Q: The target is the DUF5615 domain-containing protein from Pseudomonadota. Here are the two chains.
Target sequence: MKILVDEDSQARKQLDVLRGAGHDVVSIAELDRNGSLDPEVFVLAQSSQRVLLTHNVADFHALALACPGHHGVIAIYRDGDPRKNMNYRDIGRAVSKLEASGVLISGQFHVLNHWR
Starting binder, a nanobody, with residues counted straight along the chain as in the target: QVQLQESGGGLVQAGGSLRLSCAASGTISRYDIMGWYRQAPGKEREFVATITFRGYTFYADSVKGRFTISRDNAKNTVYLQMNSLKPEDTAVYYCAVLRLGGGSKQYWGQGTQVTVSS

Predicted structure:
């Protein structure tokens, strides 16, 4: 899967796990775009033909509904207890499960937690 | 609250050009995006173009290369330059603002008619 990883999701270990699973991954930092606002990140994902991976659920859900024709958004919910959150490997496995399921990703908004 | 007023619609022959304007009253923040949508008779409203506060643009495939969205932040105004118009572009054009954060909300203008005759 071709993935743009949002600034809130771009830990080095997360990128390494996703790349180790065979995904074509770039981060906001690697594009020298740290500090971009959510609408700018959304447009960057579309222009680079990438699925967006983000922890900012509400803003990107609204953008995806308003601006169809994107390549997909994969959002991660955080629990109030950090120990209940998916770790880097959990996220990598969930992304691979989502891809392997054959569900439509382009133009869609997916909650990754459903694939853990 | 945001109020939006579109202008610049009209009747034009195929191949012609029009420029739409949308003036926003009230506060527009750097987290808001502005855009254009259109609705032809008997069809659902469809996305046309959007522009971010810093001027990054996103277009529907059907208008890419023919339409240009721009904005003037000092005037709280967004523009749609429509070139190489086709009869299929005939619709009511709506300006919209998407306000992000806190239960995102979309604000709409009343629309302006664009009619492209063959």
């Amino acid at each position: 899967m071709k993935i743009l990883v949002d600034e809130d999701s771009q830990a080095r270990k997360q990128l390494d796990v996703l790349r180790g699973a065979g995904h074509d991954v770039v981060s906001i930092a690697e594009l020298d775009r740290n500090g971009s606002l959510d609408p700018e990140v959304f447009v960057l994902a579309q222009s680079s033909q990438r699925v967006l991976l983000t922890h900012n659920v509400a803003d990107f859900h609204a953008l995806a509904l308003a601006c169809p024709g994107h390549h997909g958004v994969i959002a991660i919910y955080r629990d109030g207890d950090p120990r209940k959150n998916m770790n880097y490997r959990d996220i990598g496995r969930a992304v691979s499960k989502l891809e392997a399921s054959g569900v439509l990703i382009s133009g869609q908004f997916h909650v990754l937690n459903h694939w853990r | 609250q945001v109020q939006l007023q579109e202008s610049g619609g009209g009747l034009v022959q195929a191949g012609g050009s029009l420029r739409l304007s949308c003036a926003a009253s009230g506060t527009i923040s750097r987290y808001d995006i502005m855009g254009w949508y259109r609705q032809a008779p008997g069809k659902e409203r469809e996305f046309v173009a959007t522009i971010t506060f810093r001027g990054y643009t996103f277009y529907a495939d059907s208008v890419k290369g023919r339409f240009t969205i721009s904005r003037d932040n000092a005037k709280n105004t967004v523009y749609l330059q429509m070139n190489s118009l086709k009869p299929e572009d005939t619709a009511v054009y709506y300006c919209a603002v998407l306000r992000l954060g806190g239960g995102s909300k979309q604000y709409w203008g009343q629309g302006t008619q664009v009619t492209v005759s063959s």

A: Everything said here about structure and binding is inferred by computation; none of it has been observed in an experiment.

Q: The first candidate carries Tyr56Leu, in the binder's CDR2 loop. Tyr56 packs against the target's Glu40 and Val43, both helical. Does predicted binding to the target drop?

A: No, it climbs, by a plain margin in the predictions, and this candidate becomes the current lead. Leu56 keeps Glu40 and Val43 and adds the target's Leu44. A likely reason is that a wholly nonpolar side chain suits Val43 and Leu44 better than one ending in a hydroxyl.

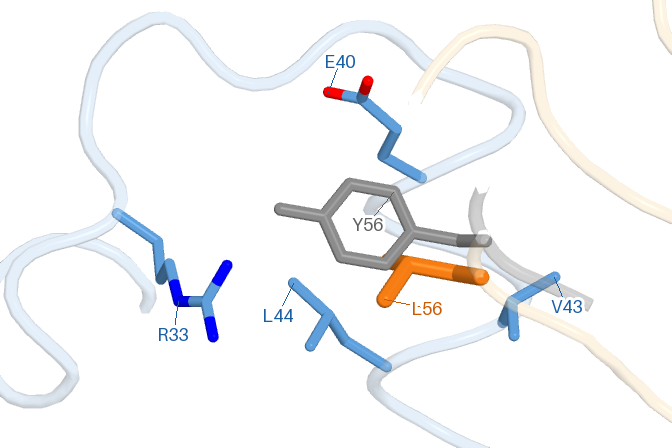
Tyr56Leu with the target's Arg33, Glu40, Val43 and Leu44; the old side chain is gray, the new one orange and the target's residues blue. Here and below, any dashes link polar atoms that lie close in one sampled model; the description keeps to bonds found in a majority of the models.

Q: Next is Tyr31Ile, in CDR1. Tyr31 rests on the target's Leu37, a loop residue. Up, down or flat: predicted binding after this edit?

A: Down, and by a lot. The current lead stays. The model can't settle on a reliable placement for Ile31, so there are no new contacts to read. Isoleucine is greasy, as Leu37 is, so a simple nonpolar match doesn't account for the fall. The edit removes both an aromatic ring and a hydroxyl, and either loss may matter.

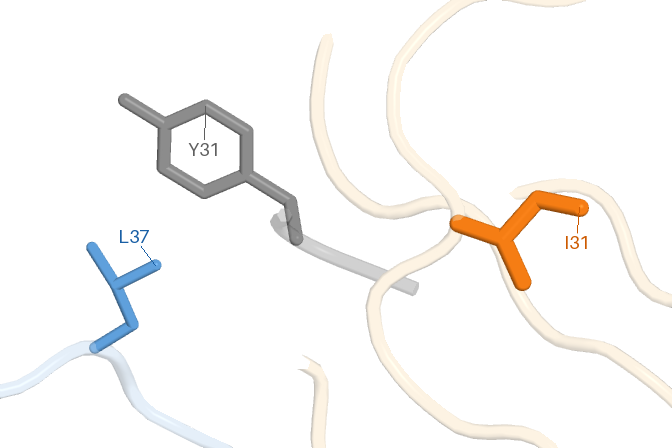
Tyr31Ile near the target's Leu37, with the variant laid onto the earlier design's pose.

Q: Now Leu100Met, in CDR3. Leu100 sits against the target's Pro39, Asp59 and Leu63. Does this candidate retain, exceed or fall short of the current lead's predicted binding?

A: It falls far short, so the lead is unchanged. The prediction offers no trustworthy position for Met100. Methionine is also nonpolar, so polarity is an unlikely culprit. Its longer, more flexible side chain may simply not fill the space as leucine does.

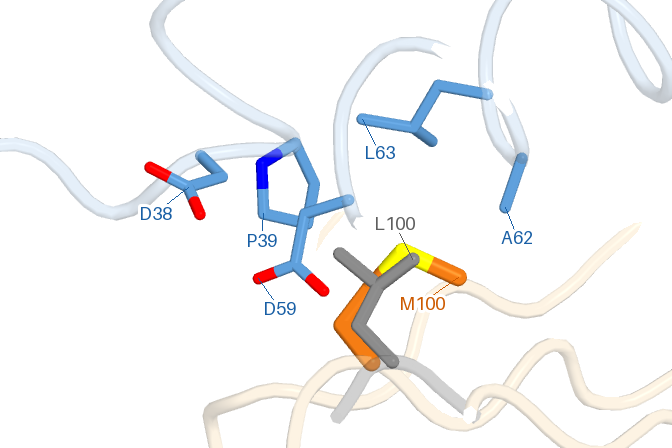
Leu100Met with the target's Pro39, Asp59 and Leu63, and Asp38 and Ala62 nearby.

Q: Staying at that position, take Leu100Trp. The old residue is the same leucine, on Pro39, Asp59 and Leu63 of the target. What is the edit likely to do to binding?

A: Likely diminish it, and severely. The current lead stands. Again the computed complex is too uncertain to give contacts for the new residue. Tryptophan is much bulkier than leucine, so size is the plausible problem, in keeping with a spot that is particular about shape.

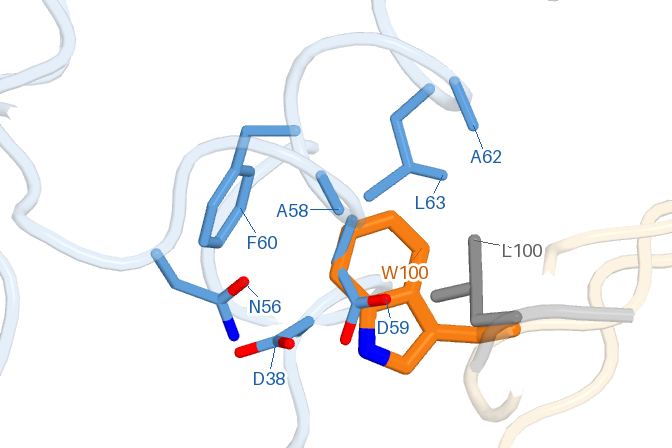
Leu100Trp, laid onto the earlier design's pose, with the target's Pro39, Asp59 and Leu63 among the residues drawn.

Q: The next candidate has Arg30Met, in CDR1. Arg30 lies against the target's Leu37. Does predicted binding drop?

A: Yes, it drops, plainly though not drastically, and the lead is kept. Met30 still packs against Leu37, so that contact can't explain the loss. What has gone is the positive charge, which may be what helps here, although the model shows no charged partner for it on the target.

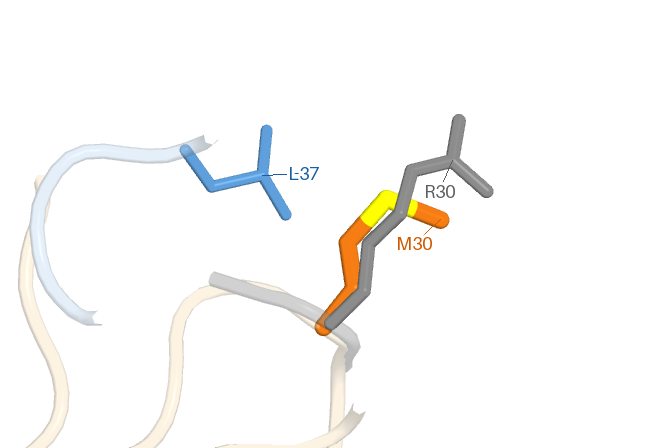
Arg30Met beside the target's Leu37.

Q: Then Ser104Arg, in CDR3. Ser104 only grazes the target's Ala62, on a helix. Up, down or flat: predicted binding after the edit?

A: Down, by a large margin, so the lead doesn't change. Yet Arg104 gains modelled contacts: it packs on the target's Ala58 and Ala62 and forms a salt bridge with Asp59. Those contacts don't explain the result. One possibility is that placing a large, charged side chain beside small alanines costs more than the salt bridge returns.

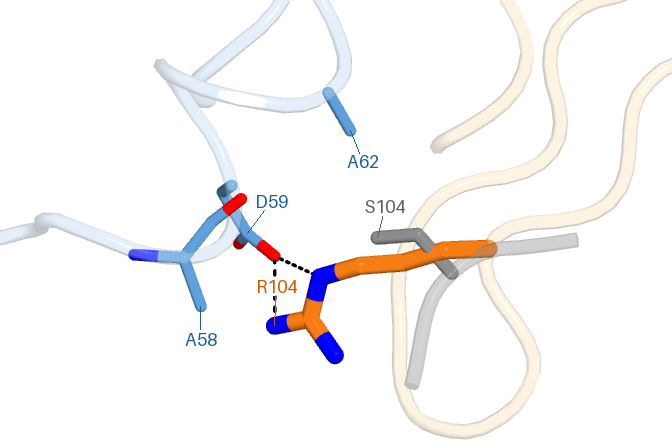
Ser104Arg with the target's Ala58, Asp59 and Ala62.

Q: This candidate combines three edits, Arg30Leu + Thr57Ser + Leu98Tyr. Arg30 touches the target's Leu37, Thr57 in CDR2 just brushes Val43, and Leu98 in CDR3 packs on Ala62 and Leu63. Does it retain, exceed or fall short of the lead's predicted binding?

A: It falls far short, and the current lead remains. None of the new side chains can be placed with confidence. The blame can't be divided among them, but the loss of charge at position 30 and a hydroxyl brought toward the nonpolar Ala62 and Leu63 could both contribute.

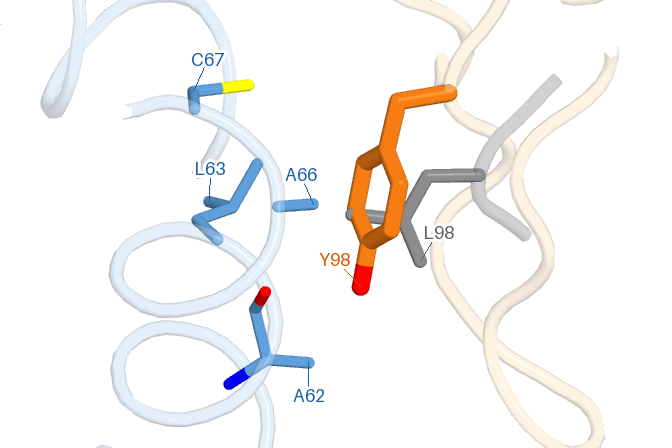
Leu98Tyr, from the triple edit, with the target's Ala62, Leu63, Ala66 and Cys67.

Q: Back to position 56, where the lead now has leucine on the target's Glu40, Val43 and Leu44. What is Leu56Val likely to do to binding?

A: Likely diminish it, by a wide margin. Leu56 stays in the lead. No dependable pose emerges for Val56. Valine is just as nonpolar but shorter, so it probably reaches the target less well. Being greasy isn't sufficient here; length seems to count too.

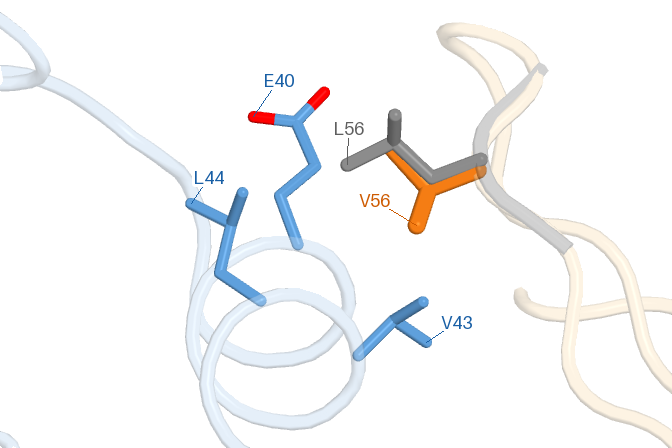
Leu56Val, laid onto the earlier design's pose, with the target's Glu40, Val43 and Leu44.

Q: Position 30 again, this time Arg30Lys. The arginine still packs on the target's Leu37. Does predicted binding drop?

A: No, it holds steady. With no gain, the edit isn't carried forward. Lys30 also packs on Leu37. Lysine keeps the positive charge that methionine lacks, which fits the idea that charge matters more at this position than the exact side chain.

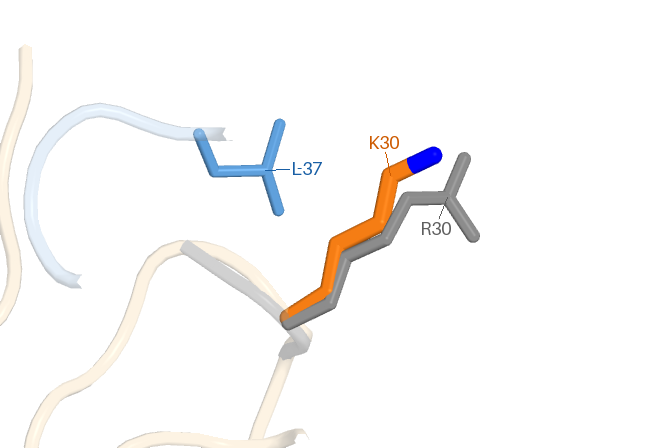
Arg30Lys beside the target's Leu37.

Q: Next, Ile33Arg, in CDR1. In the current lead, Ile33 packs on the target's Pro39 and Leu63. Up, down or flat: predicted binding with arginine there?

A: Down, heavily, and the lead keeps Ile33. The model finds no firm position for Arg33. The likely reason is plain: a charged side chain is a poor match for nonpolar Pro39 and Leu63.

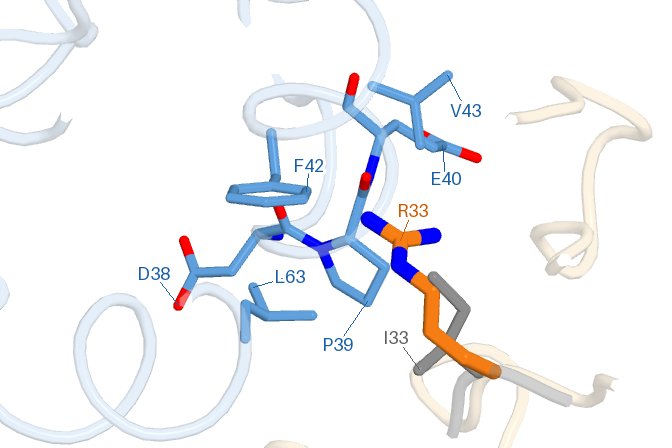
Ile33Arg, laid onto the earlier design's pose, with the target's Pro39 and Leu63 among the residues drawn.

Q: Gln106Met, near the end of CDR3, comes next. Gln106 scarcely meets the target's Ala66, a helical residue. Does this candidate retain, exceed or fall short of the lead's predicted binding?

A: It exceeds it, by a plain margin, and becomes the current lead. Met106 now packs properly on Ala66. A nonpolar side chain probably suits an alanine better than glutamine's polar amide does.

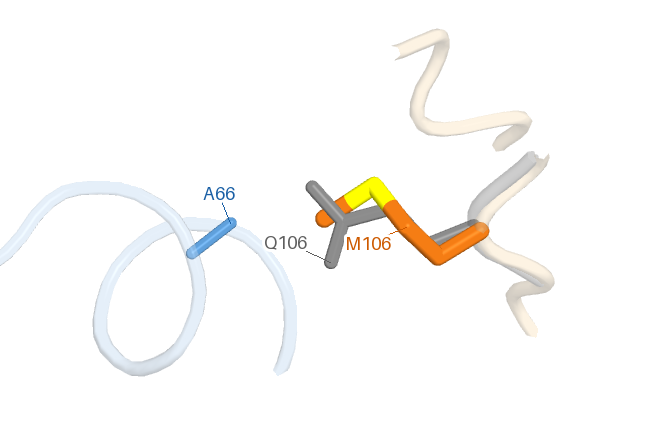
Gln106Met beside the target's Ala66.

Q: Another triple: Leu56Phe + Phe58Trp + Gly101Leu. Leu56 covers the target's Glu40, Val43 and Leu44; Phe58, also in CDR2, packs on Val43, Gln46 and Cys67; Gly101 in CDR3 lightly touches Asp59. What are these edits likely to do to binding?

A: Likely diminish it, strongly, so none is adopted. Phe56 keeps Glu40 and Val43 but loses Leu44. Trp58 keeps Gln46 and picks up Gly69, while giving up Val43 and Cys67. Leu101 has no lasting contact with the target. Added bulk at all three positions may disturb the fit, but the predictions don't show which edit does the most harm.

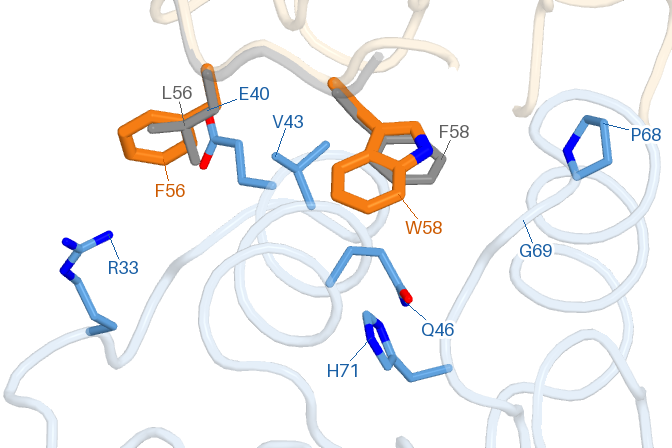
Leu56Phe and Phe58Trp, from the triple edit, with the target's Glu40, Val43, Gln46 and Gly69 among the residues drawn.

Q: Now Thr50Asn, in CDR2. Thr50 packs on the target's Cys67, in a loop. Does predicted binding drop?

A: Yes, it drops a long way, and the lead is unchanged. Asn50 has no pose worth relying on. Asparagine is larger and more polar than threonine and lacks its methyl group, so it may be a worse neighbor for Cys67.

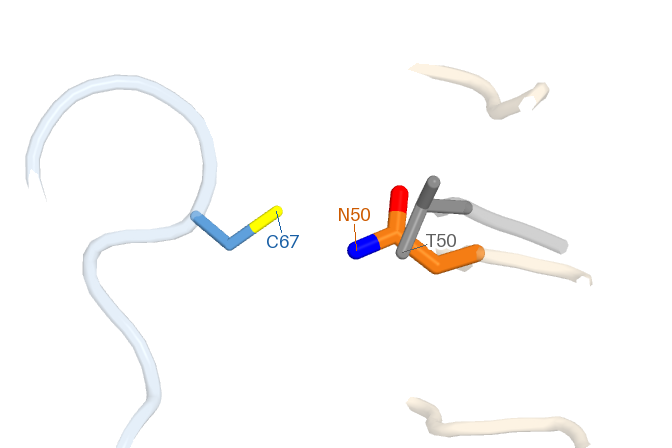
Thr50Asn beside the target's Cys67.

Q: The next candidate joins Tyr31Ser + Ile33Leu + Arg54Ser. Tyr31 packs on the target's Leu37, Ile33 on Pro39 and Leu63, and Arg54, in CDR2, on Glu40. Up, down or flat: predicted binding?

A: Up, by a plain margin, and all three edits enter the current lead. Ser31 makes only glancing contact with Leu37 and Pro39, and Leu33 packs on Pro39. Ser54 hydrogen-bonds to Glu40 through both its backbone and its side chain. Nearby, Thr52 and the backbone of Phe53 gain hydrogen bonds to Glu40 as well. There are losses too: Phe58 lets go of Val43, Leu98 of Ala62, and Met106 of Ala66. The new polar contacts around Glu40 probably outweigh these, but the edits arrive together, so none can be credited alone.

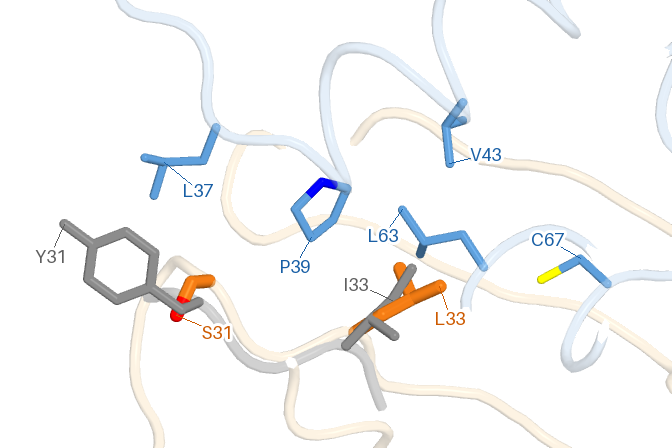
Tyr31Ser and Ile33Leu, from the triple edit, with the target's Leu37, Pro39, Val43, Leu63 and Cys67.

Q: Thr52Asn follows, in CDR2. In the new lead, Thr52 hydrogen-bonds to the target's Glu40 and packs on Glu40 and Val43. Does the candidate retain, exceed or fall short of the lead's predicted binding?

A: It falls far short, so Thr52 remains. The prediction gives Asn52 no secure position. Asparagine can hydrogen-bond too, so that ability alone evidently isn't enough. The missing methyl group, useful against Val43, may be part of the reason.

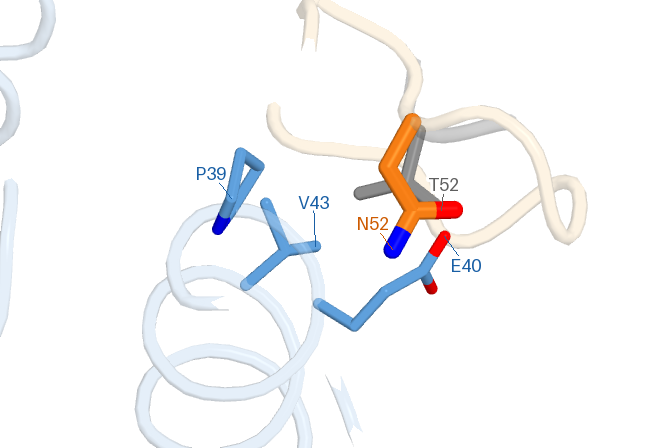
Thr52Asn, laid onto the earlier design's pose, with the target's Pro39, Glu40 and Val43.

Q: And Thr57Asn, also in CDR2? Thr57 just skims the target's Val43. What is the edit likely to do to binding?

A: Likely nothing. The current lead stays as it is. Asn57 skims Val43 in the same way, and a side chain with so little contact probably has little influence.

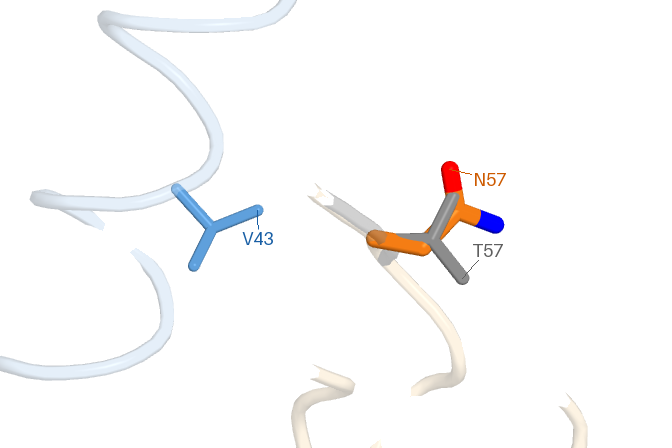
Thr57Asn near the target's Val43.

Q: Which design is the best overall, then?

A: The lead formed by Tyr31Ser + Ile33Leu + Arg54Ser, which also carries Tyr56Leu and Gln106Met. Its binding is predicted to be far better than the starting binder's, and its modelled interface is confident.
Final binder sequence: QVQLQESGGGLVQAGGSLRLSCAASGTISRSDLMGWYRQAPGKEREFVATITFSGLTFYADSVKGRFTISRDNAKNTVYLQMNSLKPEDTAVYYCAVLRLGGGSKMYWGQGTQVTVSS

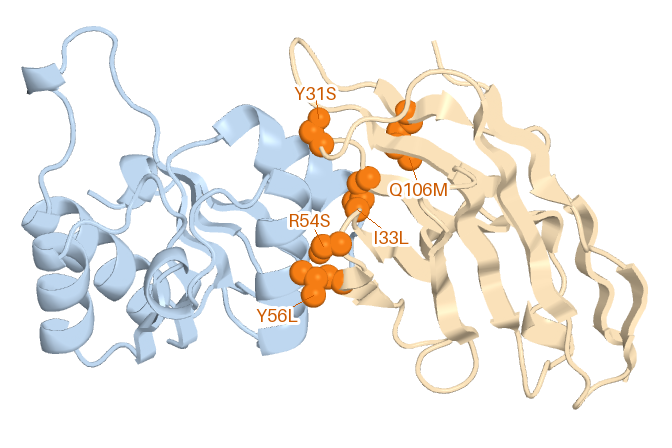
The whole final complex, with the target pale blue, the binder pale orange and the side chains that differ from the start shown as orange spheres.

Q: What does this target want from a binder?

A: The predictions favor a mostly nonpolar surface with a polar cluster around the target's Glu40. In CDR2, position 56 wants leucine: tyrosine is weaker, valine much worse, and phenylalanine fails in a group of edits. Threonine is favored at 50, by Cys67, and at 52, by Glu40 and Val43; asparagine does badly at both. Serine at 54 hydrogen-bonds to Glu40, though its benefit isn't separated from that of its partners. Phe58 packs on Gln46, Cys67, Gly69 and His70, and tryptophan there has been tried only within a losing group.

In CDR3, leucine at 100 fits Pro39, Asp59 and Leu63, and neither methionine nor tryptophan replaces it. Leu98 meets Leu63, and tyrosine there is doubtful, having been tried only in combination. Methionine at 106 helps, though its contact with Ala66 is absent from the final model.

In CDR1, position 33 wants a nonpolar side chain on Pro39, either isoleucine or leucine, and not arginine. Position 30 favors a positive charge, arginine or lysine. At 31, isoleucine is poor, while serine is acceptable alongside its partner edits. From the framework, Tyr37 hydrogen-bonds to the backbone of Ala66 and Phe47 packs on Cys67 and Pro68; neither has been varied.

Above all, avoid charge against the nonpolar patches and changes of size where leucine already fits. A new contact is no guarantee either: arginine at 104 gains a salt bridge and is still predicted to bind far worse.